Nanobody mutations against a DUF4351 domain-containing protein

The target is a DUF4351 domain-containing protein from Synechococcales.

Target sequence: MVIASIPREEIRHTRAVQDWLAESRQLNRRCGPLSETTTAQIQALPLEQLEALADALLDFHGPADLATWLAANA

Starting nanobody, numbered sequentially along the chain: QVKLEESGGGLVQAGRSLRLSCAASEHPPSNYVLGWFRQAPGKERESVAVIELSSGSTSYADSVKGRFTISRDNAKKTLYLQMNSLKPEDTAVYYCAAIDLDDFPNVSWGQGTQVTVSS

All structures and binding effects here are computed, and it would take experiments to confirm them.

What does Glu52Asp do in the nanobody's CDR2? Predicted binding is much weaker, so the starting design remains the parent. Glu52 rests against the target's Ala64, whereas the Asp design has no reliable bound position. Both residues are acidic, which suggests that the extra methylene of Glu matters for reaching this contact.

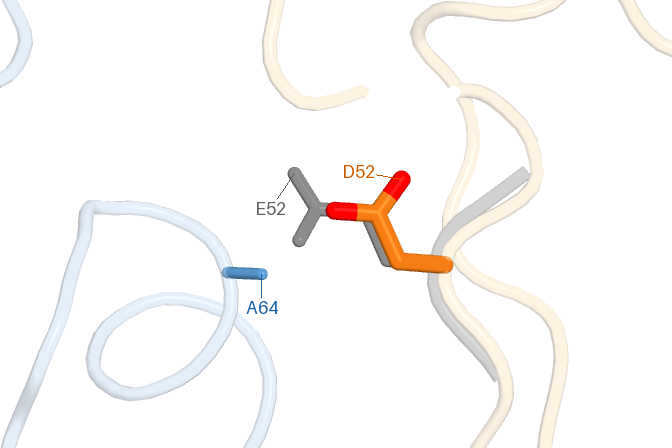
Glu52Asp, laid onto the parent's pose near target Ala64, with the old side chain gray, the new one orange and target residues blue. These views use one predicted model apiece and draw its polar contacts as dashes; the text goes by what most predictions agree on, which may be fewer bonds.

How does Val107Ile fare in CDR3? Computed binding goes down, and Val stays. It only grazes the target's Ala71, and with Ile the complex becomes uncertain. So faint a contact does little to explain the loss.

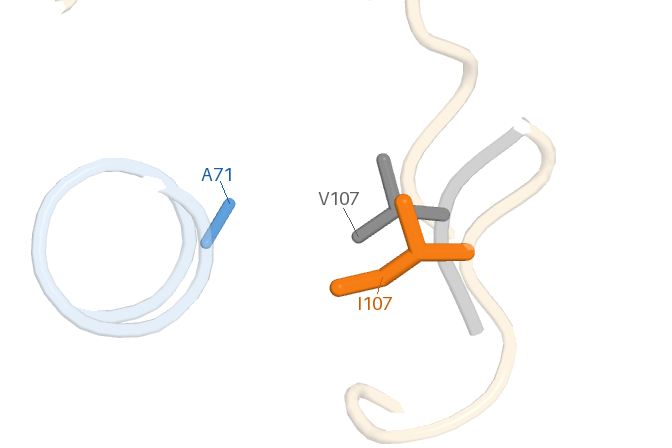
Val107Ile beside target Ala71.

What follows from Phe104Tyr, also in CDR3? The predicted effect is negative, and the parent is unchanged. Phe104 lies against the target's Thr38, Leu66, Ala67 and Leu70, while the Tyr design cannot be placed with confidence. This largely nonpolar patch may have neither room nor a partner for an added hydroxyl.

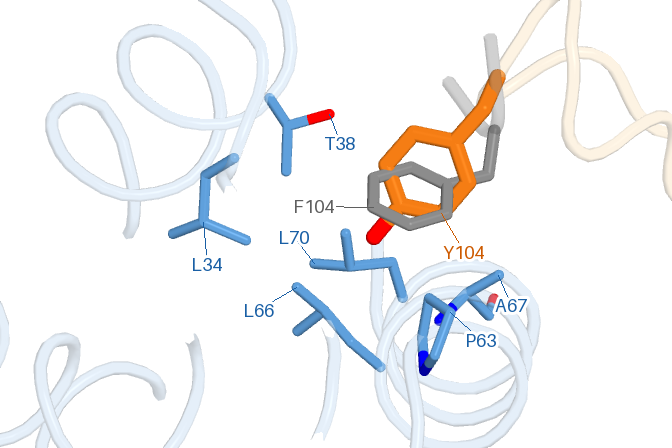
Phe104Tyr with target Leu34, Thr38, Pro63, Leu66, Ala67 and Leu70.

What about Pro105Lys at the next CDR3 position? Predicted binding is about the same, so Pro is kept. Pro105 touches the target's Thr37, Thr38 and Gln41. Lys holds only Gln41, but the nanobody's Val50 now meets target Thr68, and these changes may offset each other.

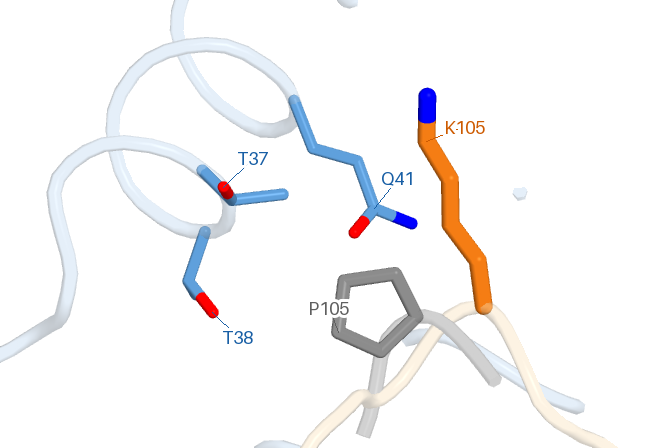
Pro105Lys with target Thr37, Thr38 and Gln41.

How does the interface respond to Phe104Asn? The modelled interface deteriorates sharply, and the mutation is dropped. The ring that covered the target's Thr38, Leu66, Ala67 and Leu70 gives way to a short polar amide, and no dependable pose emerges. Asn is probably both too small and too polar for this patch.

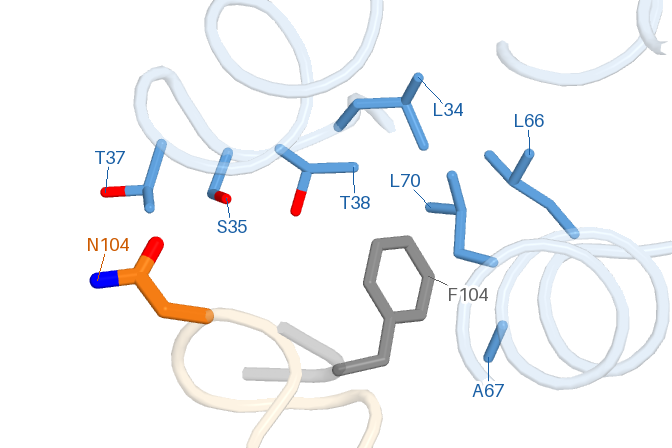
Phe104Asn, laid onto the parent's pose near target Thr38, Leu66, Ala67 and Leu70.

What happens with Ile99Ser in CDR3? There is a large predicted loss, so Ile remains. Ile99 sits against the target's Ala67, and the Ser design has no well-defined binding position. An alanine offers only a methyl group, which a branched hydrocarbon side chain presumably covers better than a small hydroxyl-bearing one.

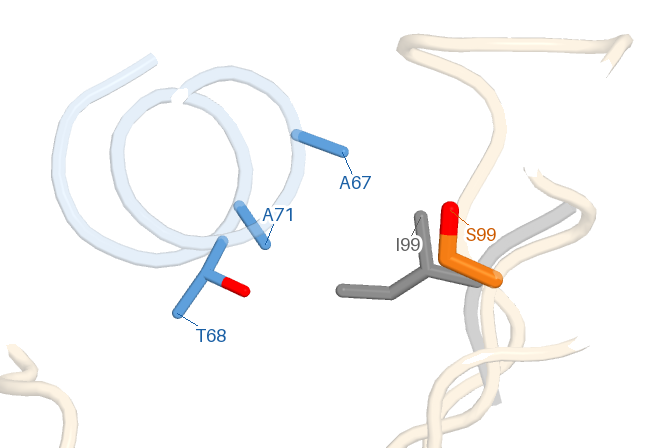
Ile99Ser, laid onto the parent's pose near target Ala67, Thr68 and Ala71.

What is the effect of Pro105Gln? Computed binding goes up, and this design becomes the parent. Gln keeps the contact with the target's Gln41 and gives up those that Pro made with Thr37 and Thr38. Lys did the same without a gain, so the contacts do not explain the result, though a neutral side chain may suit this spot better than a charged one.

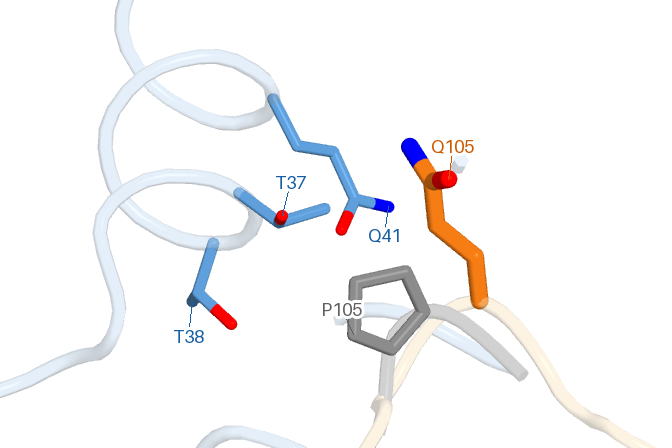
Pro105Gln with target Thr37, Thr38 and Gln41.

Where does Leu101Gly in CDR3 lead? Predicted binding becomes far weaker, and the Gln105 parent stands. Leu101 leans on the target's Ala64, but with Gly the nanobody's placement is unresolved. Removing the side chain takes away nonpolar surface and may also loosen the loop.

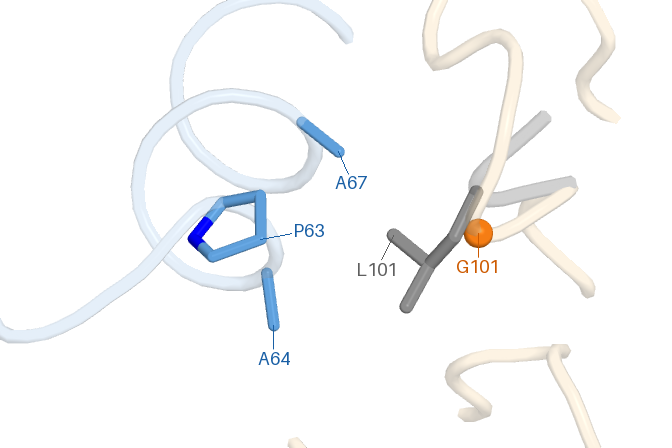
Leu101Gly, laid onto the parent's pose near target Pro63, Ala64 and Ala67.

How does Phe104Met compare with the parent? It brings a predicted gain and is carried forward alongside Gln105. In this parent Phe touches the target's Thr38, Pro63, Leu66, Ala67 and Leu70, and Met keeps them all while adding a backbone hydrogen bond to Thr38. The nanobody's Leu101 also shifts from target Ala64 to Pro63, and its Asp102 gains a backbone hydrogen bond to target Ser35. A flexible nonpolar chain seems to fill the patch while letting the loop settle more closely than a rigid ring does.

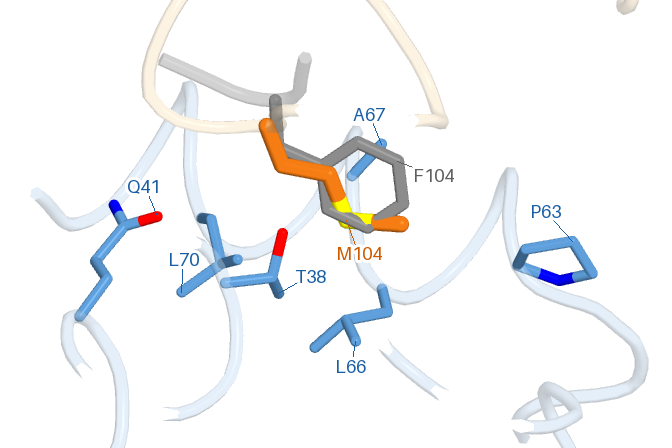
Phe104Met with target Thr38, Gln41, Pro63, Leu66, Ala67 and Leu70.

What does Leu101Phe do in this setting? The predicted effect is strongly negative, so Leu is retained. Leu101 now rests on the target's Pro63, and the Phe design yields no trustworthy complex. Phe is also hydrophobic, so the likelier difficulty is the size and shape of its ring.

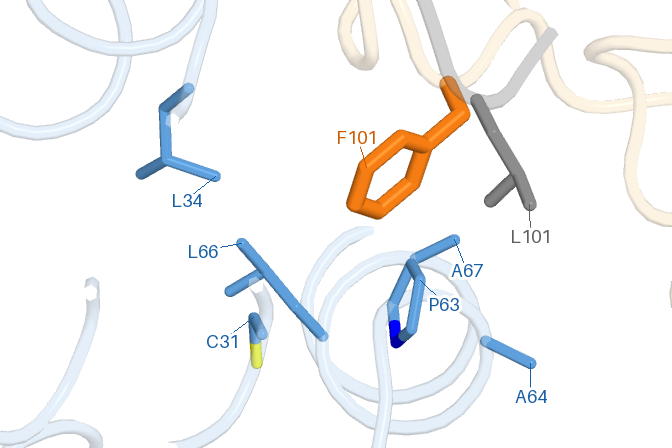
Leu101Phe with target Cys31, Leu34, Pro63, Ala64, Leu66 and Ala67.

What comes of Met104Tyr? Computed binding falls steeply, and Met stays. Tyr still touches the target's Thr38, Leu66, Ala67 and Leu70, but loses Pro63 and the backbone hydrogen bond to Thr38. The nanobody's Leu101 also leaves target Pro63, and its Asp102 loses the bond to target Ser35. The bulky, hydroxyl-tipped ring appears to disturb the fit of the surrounding loop.

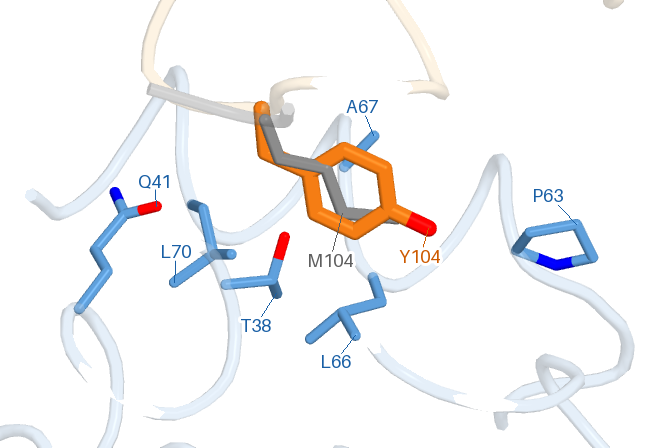
Met104Tyr with target Thr38, Gln41, Pro63, Leu66, Ala67 and Leu70.

And how does Met104Ala fare? This is a large predicted loss, leaving the parent as it is. Ala reaches only the target's Ala67 and Leu70, giving up Pro63, Leu66 and Thr38, hydrogen bond included. The nanobody's Leu101 slips back from target Pro63 to Ala64. Being nonpolar is apparently not enough without the length to span the patch.

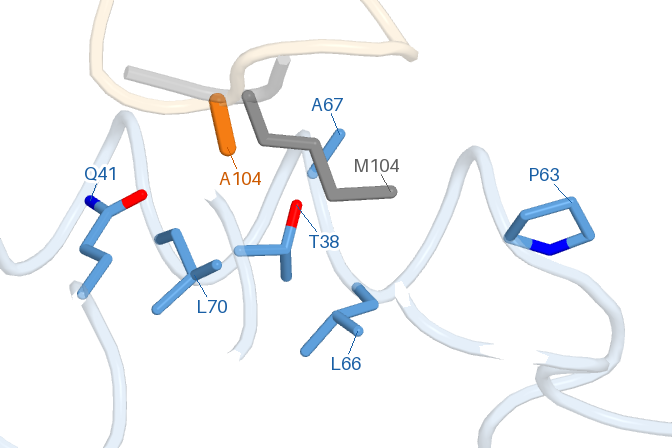
Met104Ala with target Thr38, Gln41, Pro63, Leu66, Ala67 and Leu70.

What does Val33Ile do in CDR1? Predicted binding is weaker, and the mutation is set aside. Val and Ile both touch the target's Ala64, so the contacts give no clear reason. The extra carbon may crowd a space that Val already fills.

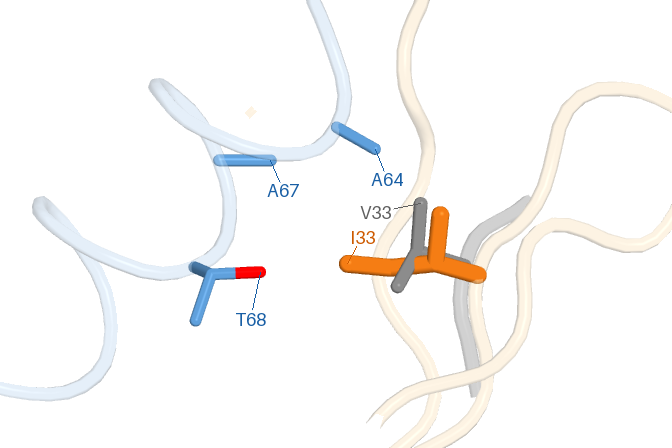
Val33Ile with target Ala64, Ala67 and Thr68.

What happens with Gln105Leu? The modelled interface improves, and the design with Met104 and Leu105 becomes the parent. Gln touched only the target's Gln41, whereas Leu also reaches Leu70 and makes a backbone hydrogen bond to Gln41. Nearby, the nanobody's Asp103 gains hydrogen bonds to target Thr38 and Gln41, and its Met104 gains one to Gln41. Leucine cannot hydrogen bond through its side chain, so its nonpolar contact with Leu70 probably helps seat the loop where these bonds can form.

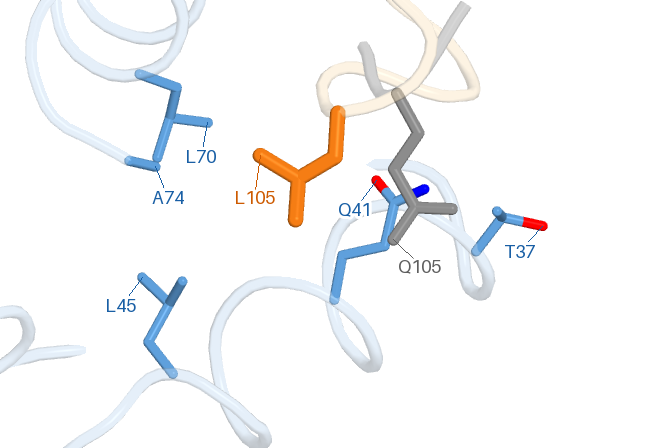
Gln105Leu with target Thr37, Gln41, Leu45, Leu70 and Ala74.

How does the design respond to Asp102Tyr in CDR3? Computed binding hardly moves, and Asp is kept. Tyr preserves the backbone hydrogen bond to the target's Ser35, although it loses the packing Asp had there. Since such different residues are interchangeable, the main chain probably matters most at this position.

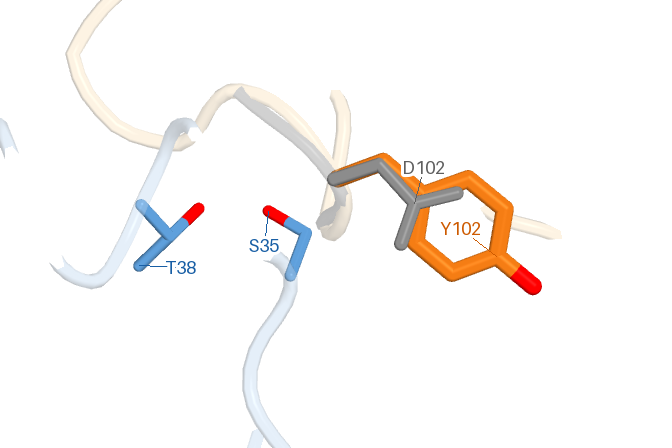
Asp102Tyr with target Ser35 and Thr38.

What is the result of Leu101Val? The predicted effect is neutral, so Leu stays in the parent. Val trades Leu's contact with the target's Pro63 for a backbone hydrogen bond to Thr38. Taken with the Gly and Phe designs, this suggests that a medium-sized aliphatic residue fits here, with some latitude in its exact shape.

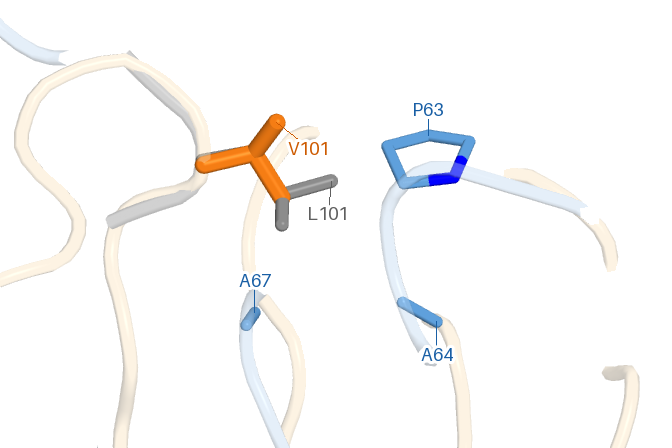
Leu101Val with target Pro63, Ala64 and Ala67.

What follows from Glu52Arg? Computed binding goes down, and Glu is retained. Glu touches the target's Ala64, while Arg lies against Pro63 instead. Arg changes both length and charge, so the cause is unclear, but charge alone cannot describe this position because the acidic Asp also gave a predicted loss.

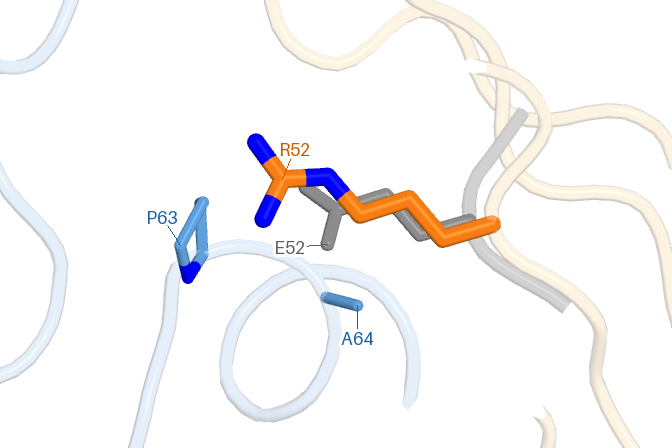
Glu52Arg with target Pro63 and Ala64.

What does Asp103Ser do in CDR3? Predicted binding is essentially unchanged, and the parent keeps Asp. Ser maintains the backbone hydrogen bond to the target's Thr38 and the hydrogen bond to Gln41. It loses contact with Thr37, and the nanobody's framework Arg45 loses its bond to the backbone of target Ala71. A small polar group seems sufficient here, with no need for a negative charge.

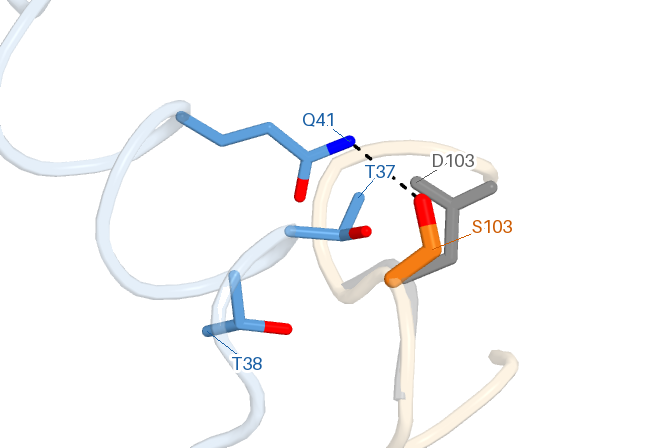
Asp103Ser with target Thr37, Thr38 and Gln41.

How does Ser59Asn fare in CDR2? The modelled interface is about as good as before, and Ser remains. Ser59 has no lasting contact with the target, and Asn merely brushes the target's Asp65. This position is probably too peripheral for so modest a swap to matter.

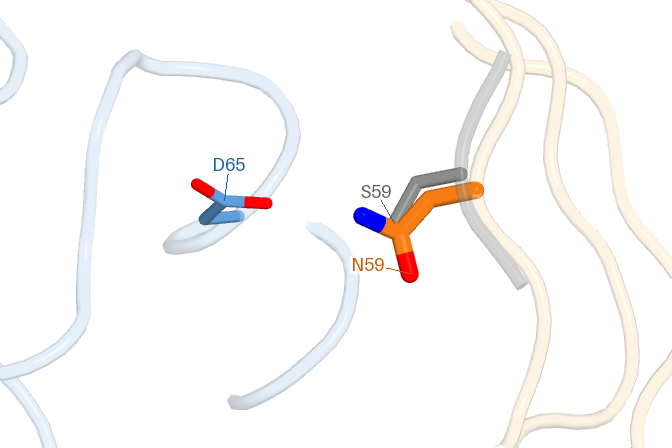
Ser59Asn beside target Asp65.

The best design overall carries Phe104Met and Pro105Leu, the latter reached by way of Gln. Its predicted binding is far stronger than that of the starting nanobody, and its interface is modelled with confidence.

Final nanobody: QVKLEESGGGLVQAGRSLRLSCAASEHPPSNYVLGWFRQAPGKERESVAVIELSSGSTSYADSVKGRFTISRDNAKKTLYLQMNSLKPEDTAVYYCAAIDLDDMLNVSWGQGTQVTVSS

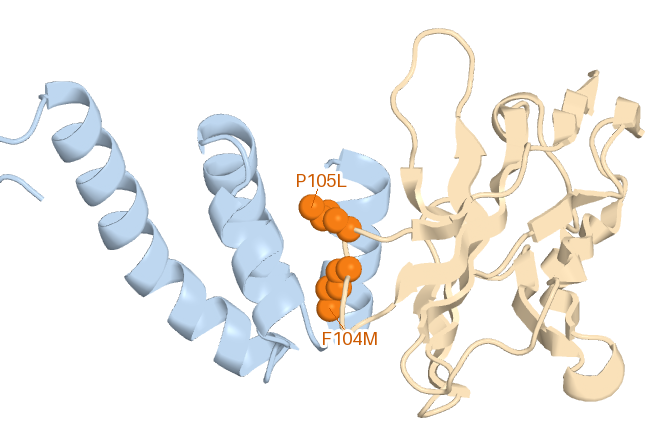
The whole final complex, with the target pale blue, the nanobody pale orange and the side chains that differ from the start as orange spheres.

What does this target want from a binder? The predictions favor nonpolar side chains closely fitted to its helical surface, chiefly from CDR3. Binder position 104 does best with long, flexible Met across target Thr38, Pro63, Leu66, Ala67 and Leu70, and position 105 with Leu reaching target Gln41 and Leu70. Ile at 99 and Leu or Val at 101 support them. Binder residues 102 to 105 add hydrogen bonds, mostly through the backbone, to target Ser35, Thr38 and Gln41, with Tyr tolerated at 102 and Ser at 103.

Outside CDR3, the predictions favor keeping the binder's Val33 and Glu52 against target Ala64. Framework Phe37, Arg45 and Trp109 meet the target around Ala71, though none was varied. The changes they disfavor in the binder are Tyr, Asn or Ala at 104, Gly or Phe at 101, Ser at 99, Asp or Arg at 52, and enlarging Val33 or Val107 to Ile.